# Shaping a minibinder against a bacterial BLUF domain

The target is a BLUF domain-containing protein from Alphaproteobacteria, possibly one domain of a longer chain. BLUF domains use a flavin to sense blue light.

Target sequence: MNLVQLIYASRPFGFDHSALDSILAQSRRCNTRDGLTGALICRGDIYLQLLEGEADAIDATYARILRDDRHLEINRLSYEVATKRLFPTWAMRSDPARSWMWSQEDVANGAATRASPDHVLGIFRRLAAEPAERPRLTIV

Starting binder, 88 residues: SRRLRERLAREIRRESNRIYEENKEEARRKQQAIKFVERLIRESEGLSGELRGGLRARLAYLEADAREHAAEVKAELDALQRALKEVT

Folding the sequences together gives this model.
Amino acid sequence: MNLVQLIYASRPFGFDHSALDSILAQSRRCNTRDGLTGALICRGDIYLQLLEGEADAIDATYARILRDDRHLEINRLSYEVATKRLFPTWAMRSDPARSWMWSQEDVANGAATRASPDHVLGIFRRLAAEPAERPRLTIV
Amino acid sequence: SRRLRERLAREIRRESNRIYEENKEEARRKQQAIKFVERLIRESEGLSGELRGGLRARLAYLEADAREHAAEVKAELDALQRALKEVT
Repeated sequence: MNLVQLIYASRPFGFDHSALDSILAQSRRCNTRDGLTGALICRGDIYLQLLEGEADAIDATYARILRDDRHLEINRLSYEVATKRLFPTWAMRSDPARSWMWSQEDVANGAATRASPDHVLGIFRRLAAEPAERPRLTIV
Repeated sequence: SRRLRERLAREIRRESNRIYEENKEEARRKQQAIKFVERLIRESEGLSGELRGGLRARLAYLEADAREHAAEVKAELDALQRALKEVT
């Protein structure tokens, strides 16, 4: 079993809604090519992202993300073997942050960097159980 | 000591936020300039190749400038992120 779930956070930088669309378009193309699935939770202060798939493909993709200047302050939050995908039909699902996730104040105080792998995986498990929402990113 | 580490962490976070906020508006302005030139290229369909070539050269310059700015900011913030991890 080579299925891995990678979760990381990053900080949006200098881009409006069209920059998010560009990130999503590239992610969907690359994930379809590489057999990856996942979800992106977006808010003006944080991107929180899960990728799932074969370990070598995940590692190669993360290396590209680390070099990408559209993702600032990248912090890996979890890298664990999994038995099944959370988002098996999504090359990259995109959702706005939910009210039950960290507040902007929590994130400013480092909540994402202190979170356990189980906590962040729980965020995506809960998201996967909810219907997809079309994101309406509020530009700040 | 723990008090010193906590103070340093707060200062690093504050500096990171200052750098992020100071550069965010400049990055937005660079993206606006890119979008403007992209629009001119679309609206100049059918006009001379010399004009459109000049617009594409301007676009390439603006895109490289925005990438360079973003890379500089990223390098600075990554260094502060490493420092923050050392004190927390």

The target site consists mostly of loops, including R11 to D16, G44 and D45, and D69 to E73, bordered by helical residues such as S18, A108 and R114. Every structure and binding outcome here comes from computation, with nothing measured at the bench. Each variant was built on and compared with the incumbent, the best design up to that point. The starting binder could not be placed on the target with confidence.

## 1. Y20W + K24T

Y20W + K24T ranked far higher and became the incumbent. The binder now had a defined position, with both new residues facing the target from helix 1. W20 lay against target R11 and D45 and hydrogen-bonded to the P12 backbone, while T24 touched target F13 and bonded to the G14 backbone. Tryptophan offers a broad ring with a hydrogen-bond donor, and threonine is short enough to let a helix approach a loop closely. Either or both may explain the gain.

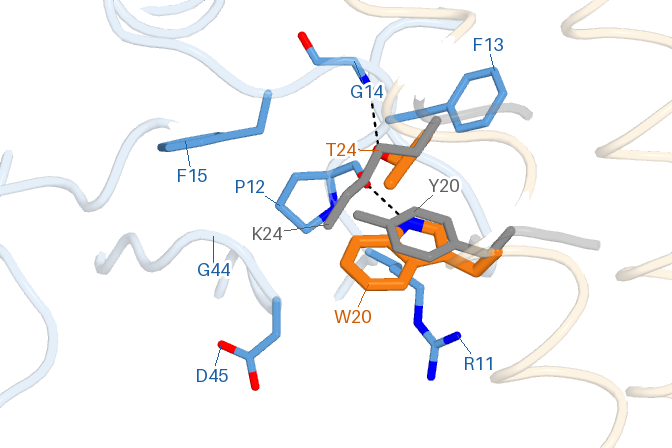
Y20W + K24T near target R11 to F15, G44 and D45, with old side chains in gray, new ones in orange and target residues in blue. Only one of the repeated predictions is pictured each time, with dashes for its possible hydrogen bonds; the description keeps to bonds found in a majority of the models.

## 2. N17S + N23Y

N17S + N23Y ranked far lower, with no reliable placement. On helix 1, N17 had hydrogen-bonded to target R11 and the A108 backbone, and N23 had rested against target F13. Serine may be too short to bridge those two partners, and tyrosine may crowd F13.

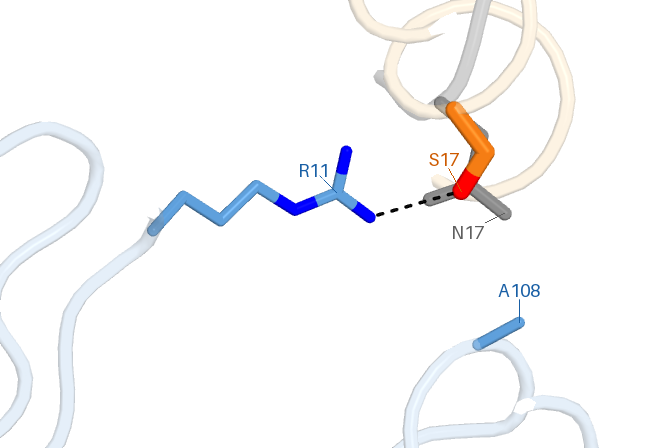
N17S with target R11 and A108.

## 3. N23G + H69E

With N23G + H69E, computed binding went down. Both original residues had touched target F13, from helices 1 and 2 respectively. G23 only grazed it, and E69 found no consistent partner. Binder T24 and R28 also lost their contacts, despite a new backbone bond made by binder K74. Removing one side chain and charging another probably left the target's aromatic ring poorly covered.

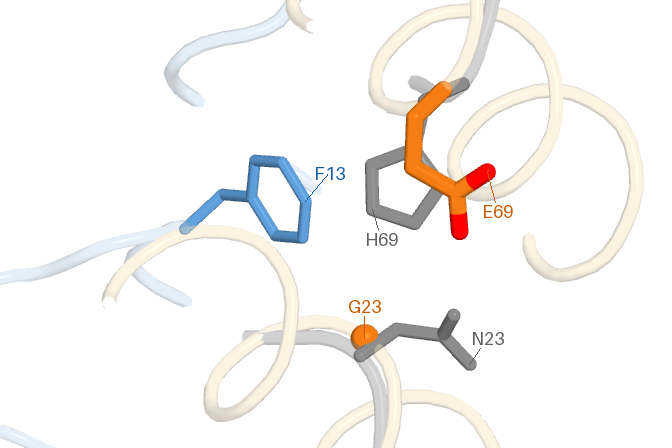
N23G + H69E around target F13.

## 4. W20Y + A66L + Q81K

The modelled interaction got much weaker with W20Y + A66L + Q81K. Y20 kept the bond to the target P12 backbone but lost D45, perhaps because its ring is smaller. On helix 2, position 66 had no lasting contact before or after, and K81 formed hydrogen bonds to target I74 and N75. These came alongside losses elsewhere, including binder R28's contact with target D16.

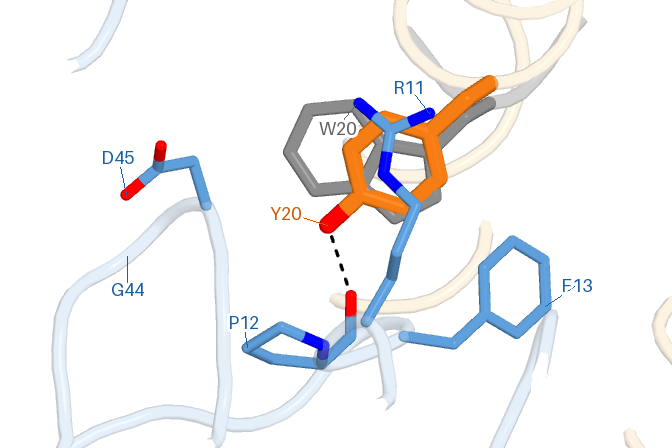
W20Y among target R11, P12, F13, G44 and D45.

## 5. E25Y + H69F + A70L

E25Y + H69F + A70L ranked far below the incumbent, and the binder's position became uncertain. E25 had made no regular contact, but H69 and A70 had both met target F13, with A70 also touching target D69. Hydrophobic replacements look attractive beside a phenylalanine, yet they may have overfilled this space.

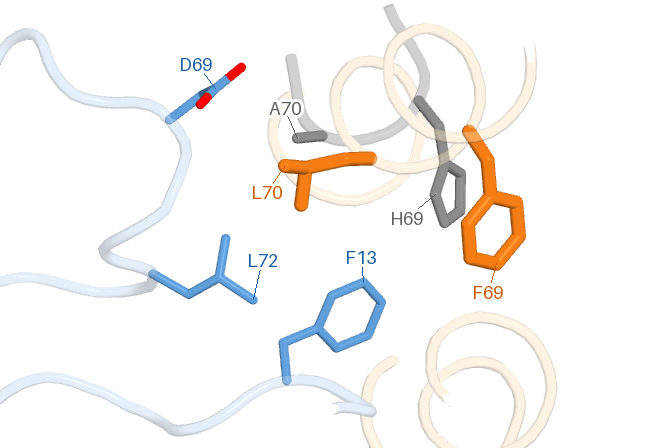
A70L + H69F beside target F13, D69 and L72.

## 6. A70N + L77K

A70N + L77K was predicted to destabilize the complex greatly, leaving no trustworthy arrangement. On helix 2, A70 had touched target F13 and D69, and L77 had lain against target L72 and E73. Both mutations put polar groups where nonpolar side chains had fitted, and burying such groups usually costs energy.

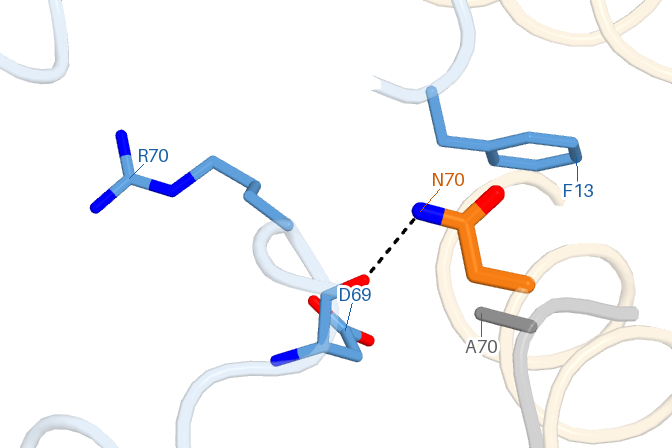
A70N with target F13, D69 and R70.

## 7. Q31R + K35R

Computed binding went up with Q31R + K35R, making it the new incumbent. Further along helix 1, Q31 had lacked a stable partner and K35 had only brushed target S18. R31 now hydrogen-bonded to the backbone of target F13 and G14, while R35 formed a salt bridge with target D16 and leaned on S18. Arginine's reach and multiple donors plausibly suit this combination of exposed backbone and acidic side chain.

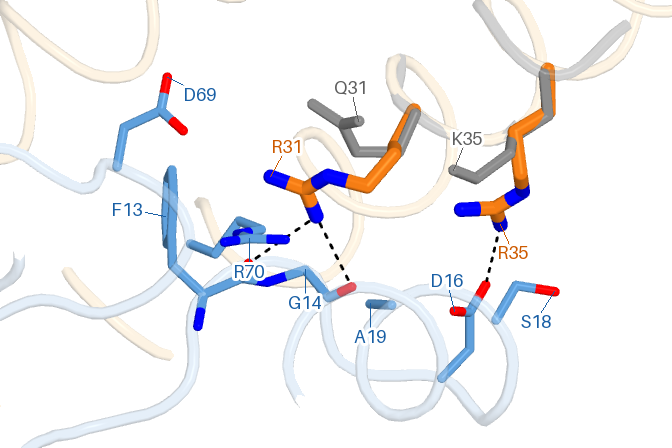
Q31R + K35R near target F13, G14, D16 and S18.

## 8. T24Y + R31Q

T24Y + R31Q ranked much lower and could not be placed reliably. It replaced two residues that had bonded to the target backbone around G14. Glutamine at binder position 31 had been compatible with a defined complex earlier, so suspicion falls more on the bulky tyrosine, although neither mutation was tested alone.

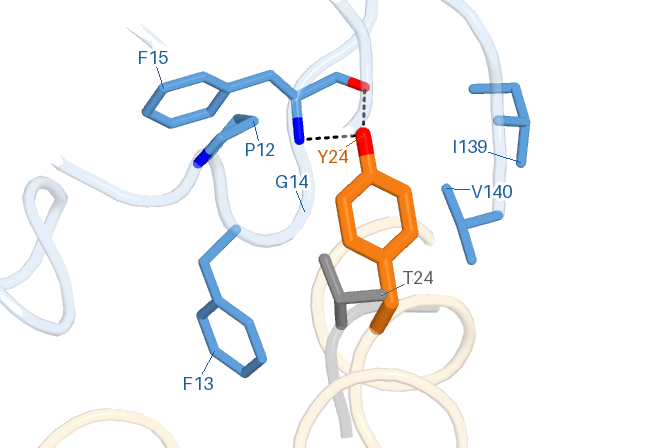
T24Y beside target P12, F13, G14 and F15.

## 9. N23W + R28W + Q81Y

Computed binding fell sharply with N23W + R28W + Q81Y, and no clear binding mode remained. N23 had touched target F13, R28 had stretched along target G14 to D16, and Q81 had bonded to the target I74 backbone. Three large, rigid rings may have been unable to follow the surface as these flexible polar residues did.

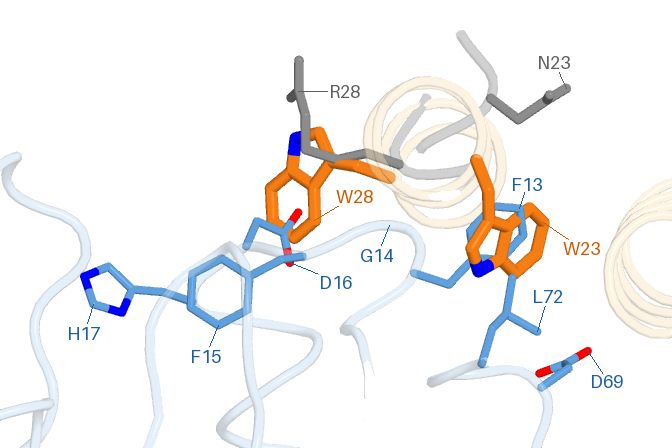
R28W + N23W laid onto the incumbent's pose, near target F13 to H17, D69 and L72.

## 10. R13D + A27L + R31Q

R13D + A27L + R31Q made the modelled interaction far weaker. On helix 1, D13 removed a like-charge pairing with target R114 but found no partner of its own. L27 touched target F13 as alanine had, while Q31 lost arginine's backbone bonds. Binder T24 lost its bond too, and W20 lost some packing, although K74 gained contacts with target L66 to D68. The pattern suggests that helix 1 had been nudged off its loop.

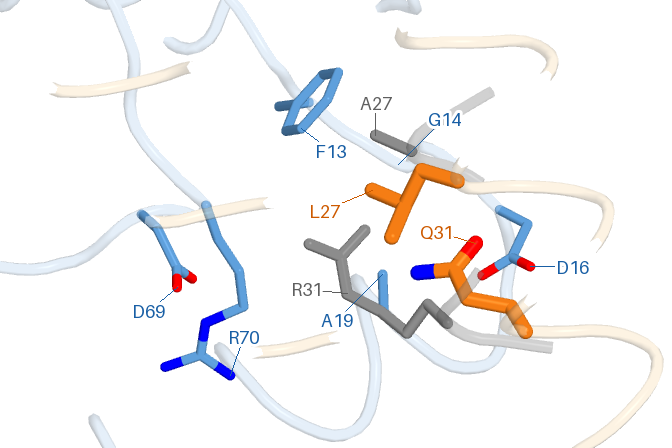
R31Q + A27L near target F13, G14, D16 and A19.

## 11. W20Y + R35H

W20Y + R35H ranked lower. Y20 again kept the target P12 backbone bond while giving up D45. H35 hydrogen-bonded to target S18, but the salt bridge to target D16 disappeared. Histidine is shorter than arginine and usually neutral, so it is probably a poorer match for that aspartate.

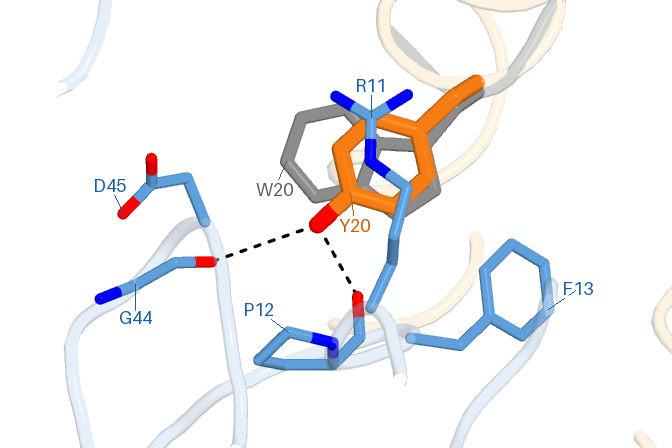
W20Y with target R11, P12, F13, G44 and D45.

## 12. Q32R + L77K + Q81R

Q32R + L77K + Q81R was predicted to be strongly destabilizing, and the placement was no longer dependable. Q32 had only skimmed target D16, L77 had covered target L72 and E73, and Q81 had bonded to the target I74 backbone. This was the second large loss involving L77K, hinting that leucine's nonpolar contact matters more than a possible charge pairing with target E73.

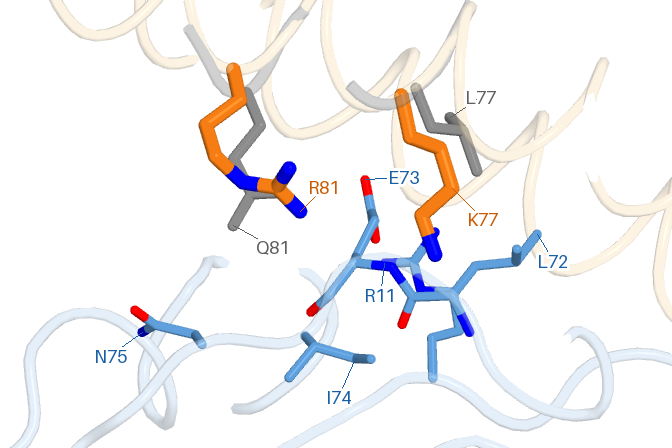
L77K + Q81R laid onto the incumbent's pose, near target R11 and L72 to N75.

## 13. W20E + A27F + Q32H

W20E + A27F + Q32H ranked far lower, without a credible bound position. Glutamate removed the ring that had spanned target R11, P12 and D45, and may have been repelled by D45. Phenylalanine added bulk where A27 already touched target F13. Q32 had made only a glancing contact with target D16.

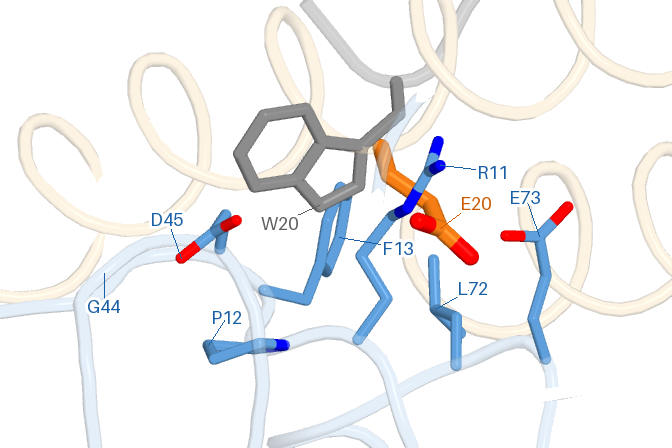
W20E laid onto the incumbent's pose, among target R11 to F13, G44, D45, L72 and E73.

## 14. S16M + A70V + K85R

The modelled interaction got stronger with S16M + A70V + K85R, which became the incumbent. V70 kept alanine's contacts with target F13 and D69, perhaps filling the space more snugly. M16 traded a backbone bond to target R11 for a faint touch on E73, and position 85 remained without a steady partner. Binder T24 and R31 gained contacts with target G14, and R13 with target R114, while N17 and W20 each lost one. These shifts do not single out a responsible mutation.

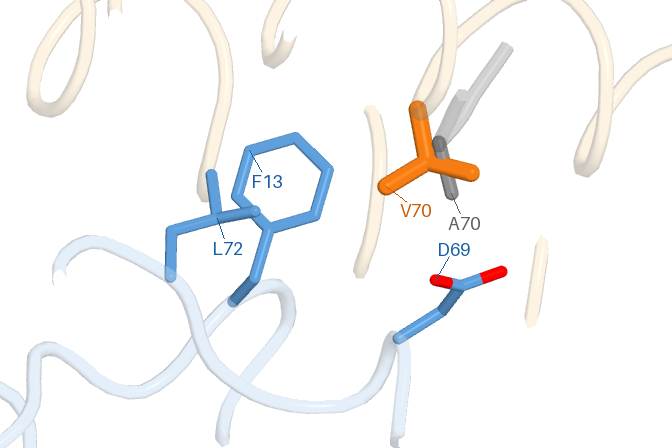
A70V beside target F13, D69 and L72.

## 15. R35W + V70N

With R35W + V70N, computed binding dropped steeply and the pose became uncertain. Tryptophan could not replace R35's salt bridge to target D16. Asparagine put a polar amide where V70 had met target F13 and D69, a choice also present in the large loss of variant 6.

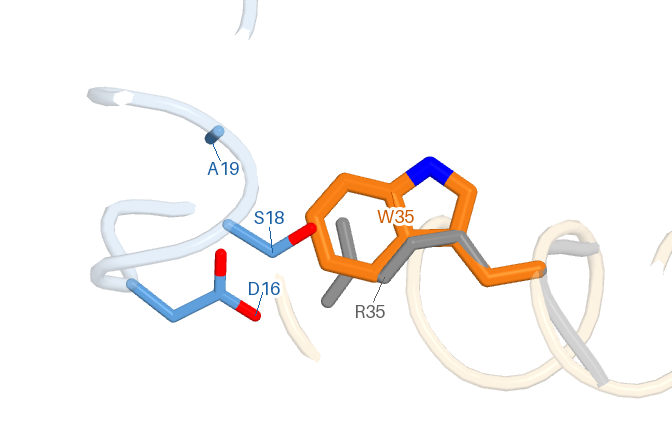
R35W laid onto the incumbent's pose, near target D16, S18 and A19.

## 16. R13Y + W20Y + R28M

R13Y + W20Y + R28M ranked far lower. Y13 touched target N109 and G110 in place of R114, Y20 once more lacked the contact with target D45, and M28 reached target G14 and D16 but not F15. Binder T24, R31 and R35 each lost a contact as well, suggesting a looser fit along helix 1.

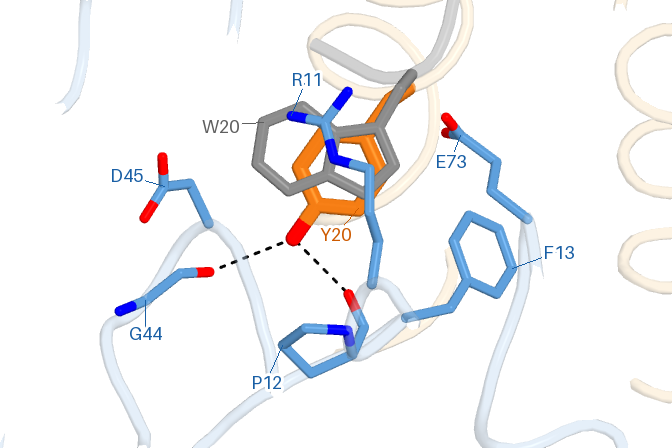
W20Y near target R11, P12, F13, G44, D45 and E73.

## 17. T24L + Q32N

T24L + Q32N weakened the modelled interaction greatly. L24 still touched target F13, but both of threonine's hydrogen bonds to target G14 vanished. N32 lost only a marginal contact with target D16. Binder R28 and R35 lost packing, despite new bonds from R13 and Q81. Leucine is larger and has no hydroxyl, so it probably held the helix away from the loop.

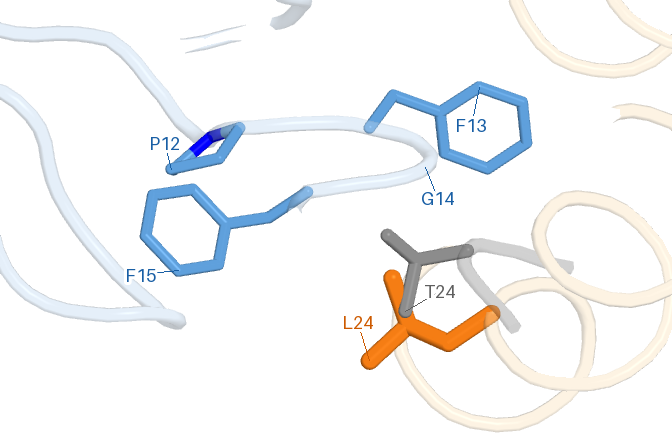
T24L against target P12, F13, G14 and F15.

## What this target wants from a binder

The best design overall was variant 14, which carried Y20W + K24T, Q31R + K35R and S16M + A70V + K85R. It ranked far above the start and had a confidently predicted interface.

Final binder: SRRLRERLAREIRREMNRIWEENTEEARRKRQAIRFVERLIRESEGLSGELRGGLRARLAYLEADAREHVAEVKAELDALQRALREVT

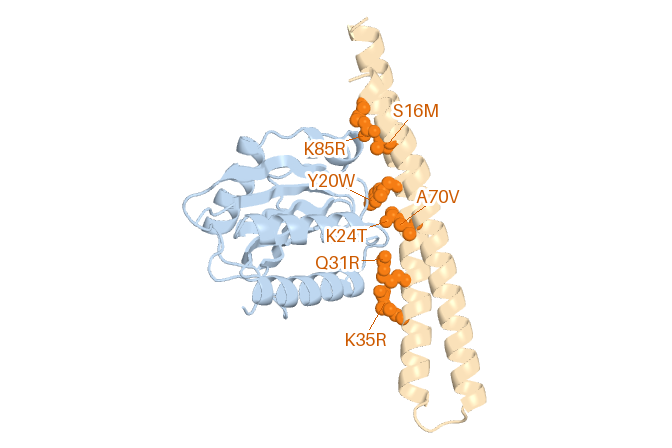
The whole final complex, with the target in pale blue, the binder in pale orange and side chains that differ from the start as orange spheres.

The predictions favor a binder that surrounds target F13 and hydrogen-bonds to the neighboring backbone. Because mutations always came in groups, the preferences at single positions are inferences.

On binder helix 1, they favor tryptophan at 20 to span target R11 and D45, and a small hydroxyl-bearing threonine at 24 to bond with target G14. Arginines suit 28, 31 and 35, where they respectively lie along the loop, bond to its backbone and pair with target D16. N17 supplies a polar link to target R11.

Around target F13, the models prefer modest side chains: binder N23 and A27 on helix 1, and H69, V70 and V73 on helix 2. Binder L77 extends the nonpolar contact to target L72.

The predictions argue against bulky residues at binder positions 23, 24 and 27, leucine or asparagine at 70, lysine at 77, and giving up W20 or the arginines at 28, 31 and 35. New contacts at the margins did not make up for a loosened hold on the target's R11 to D16 loop.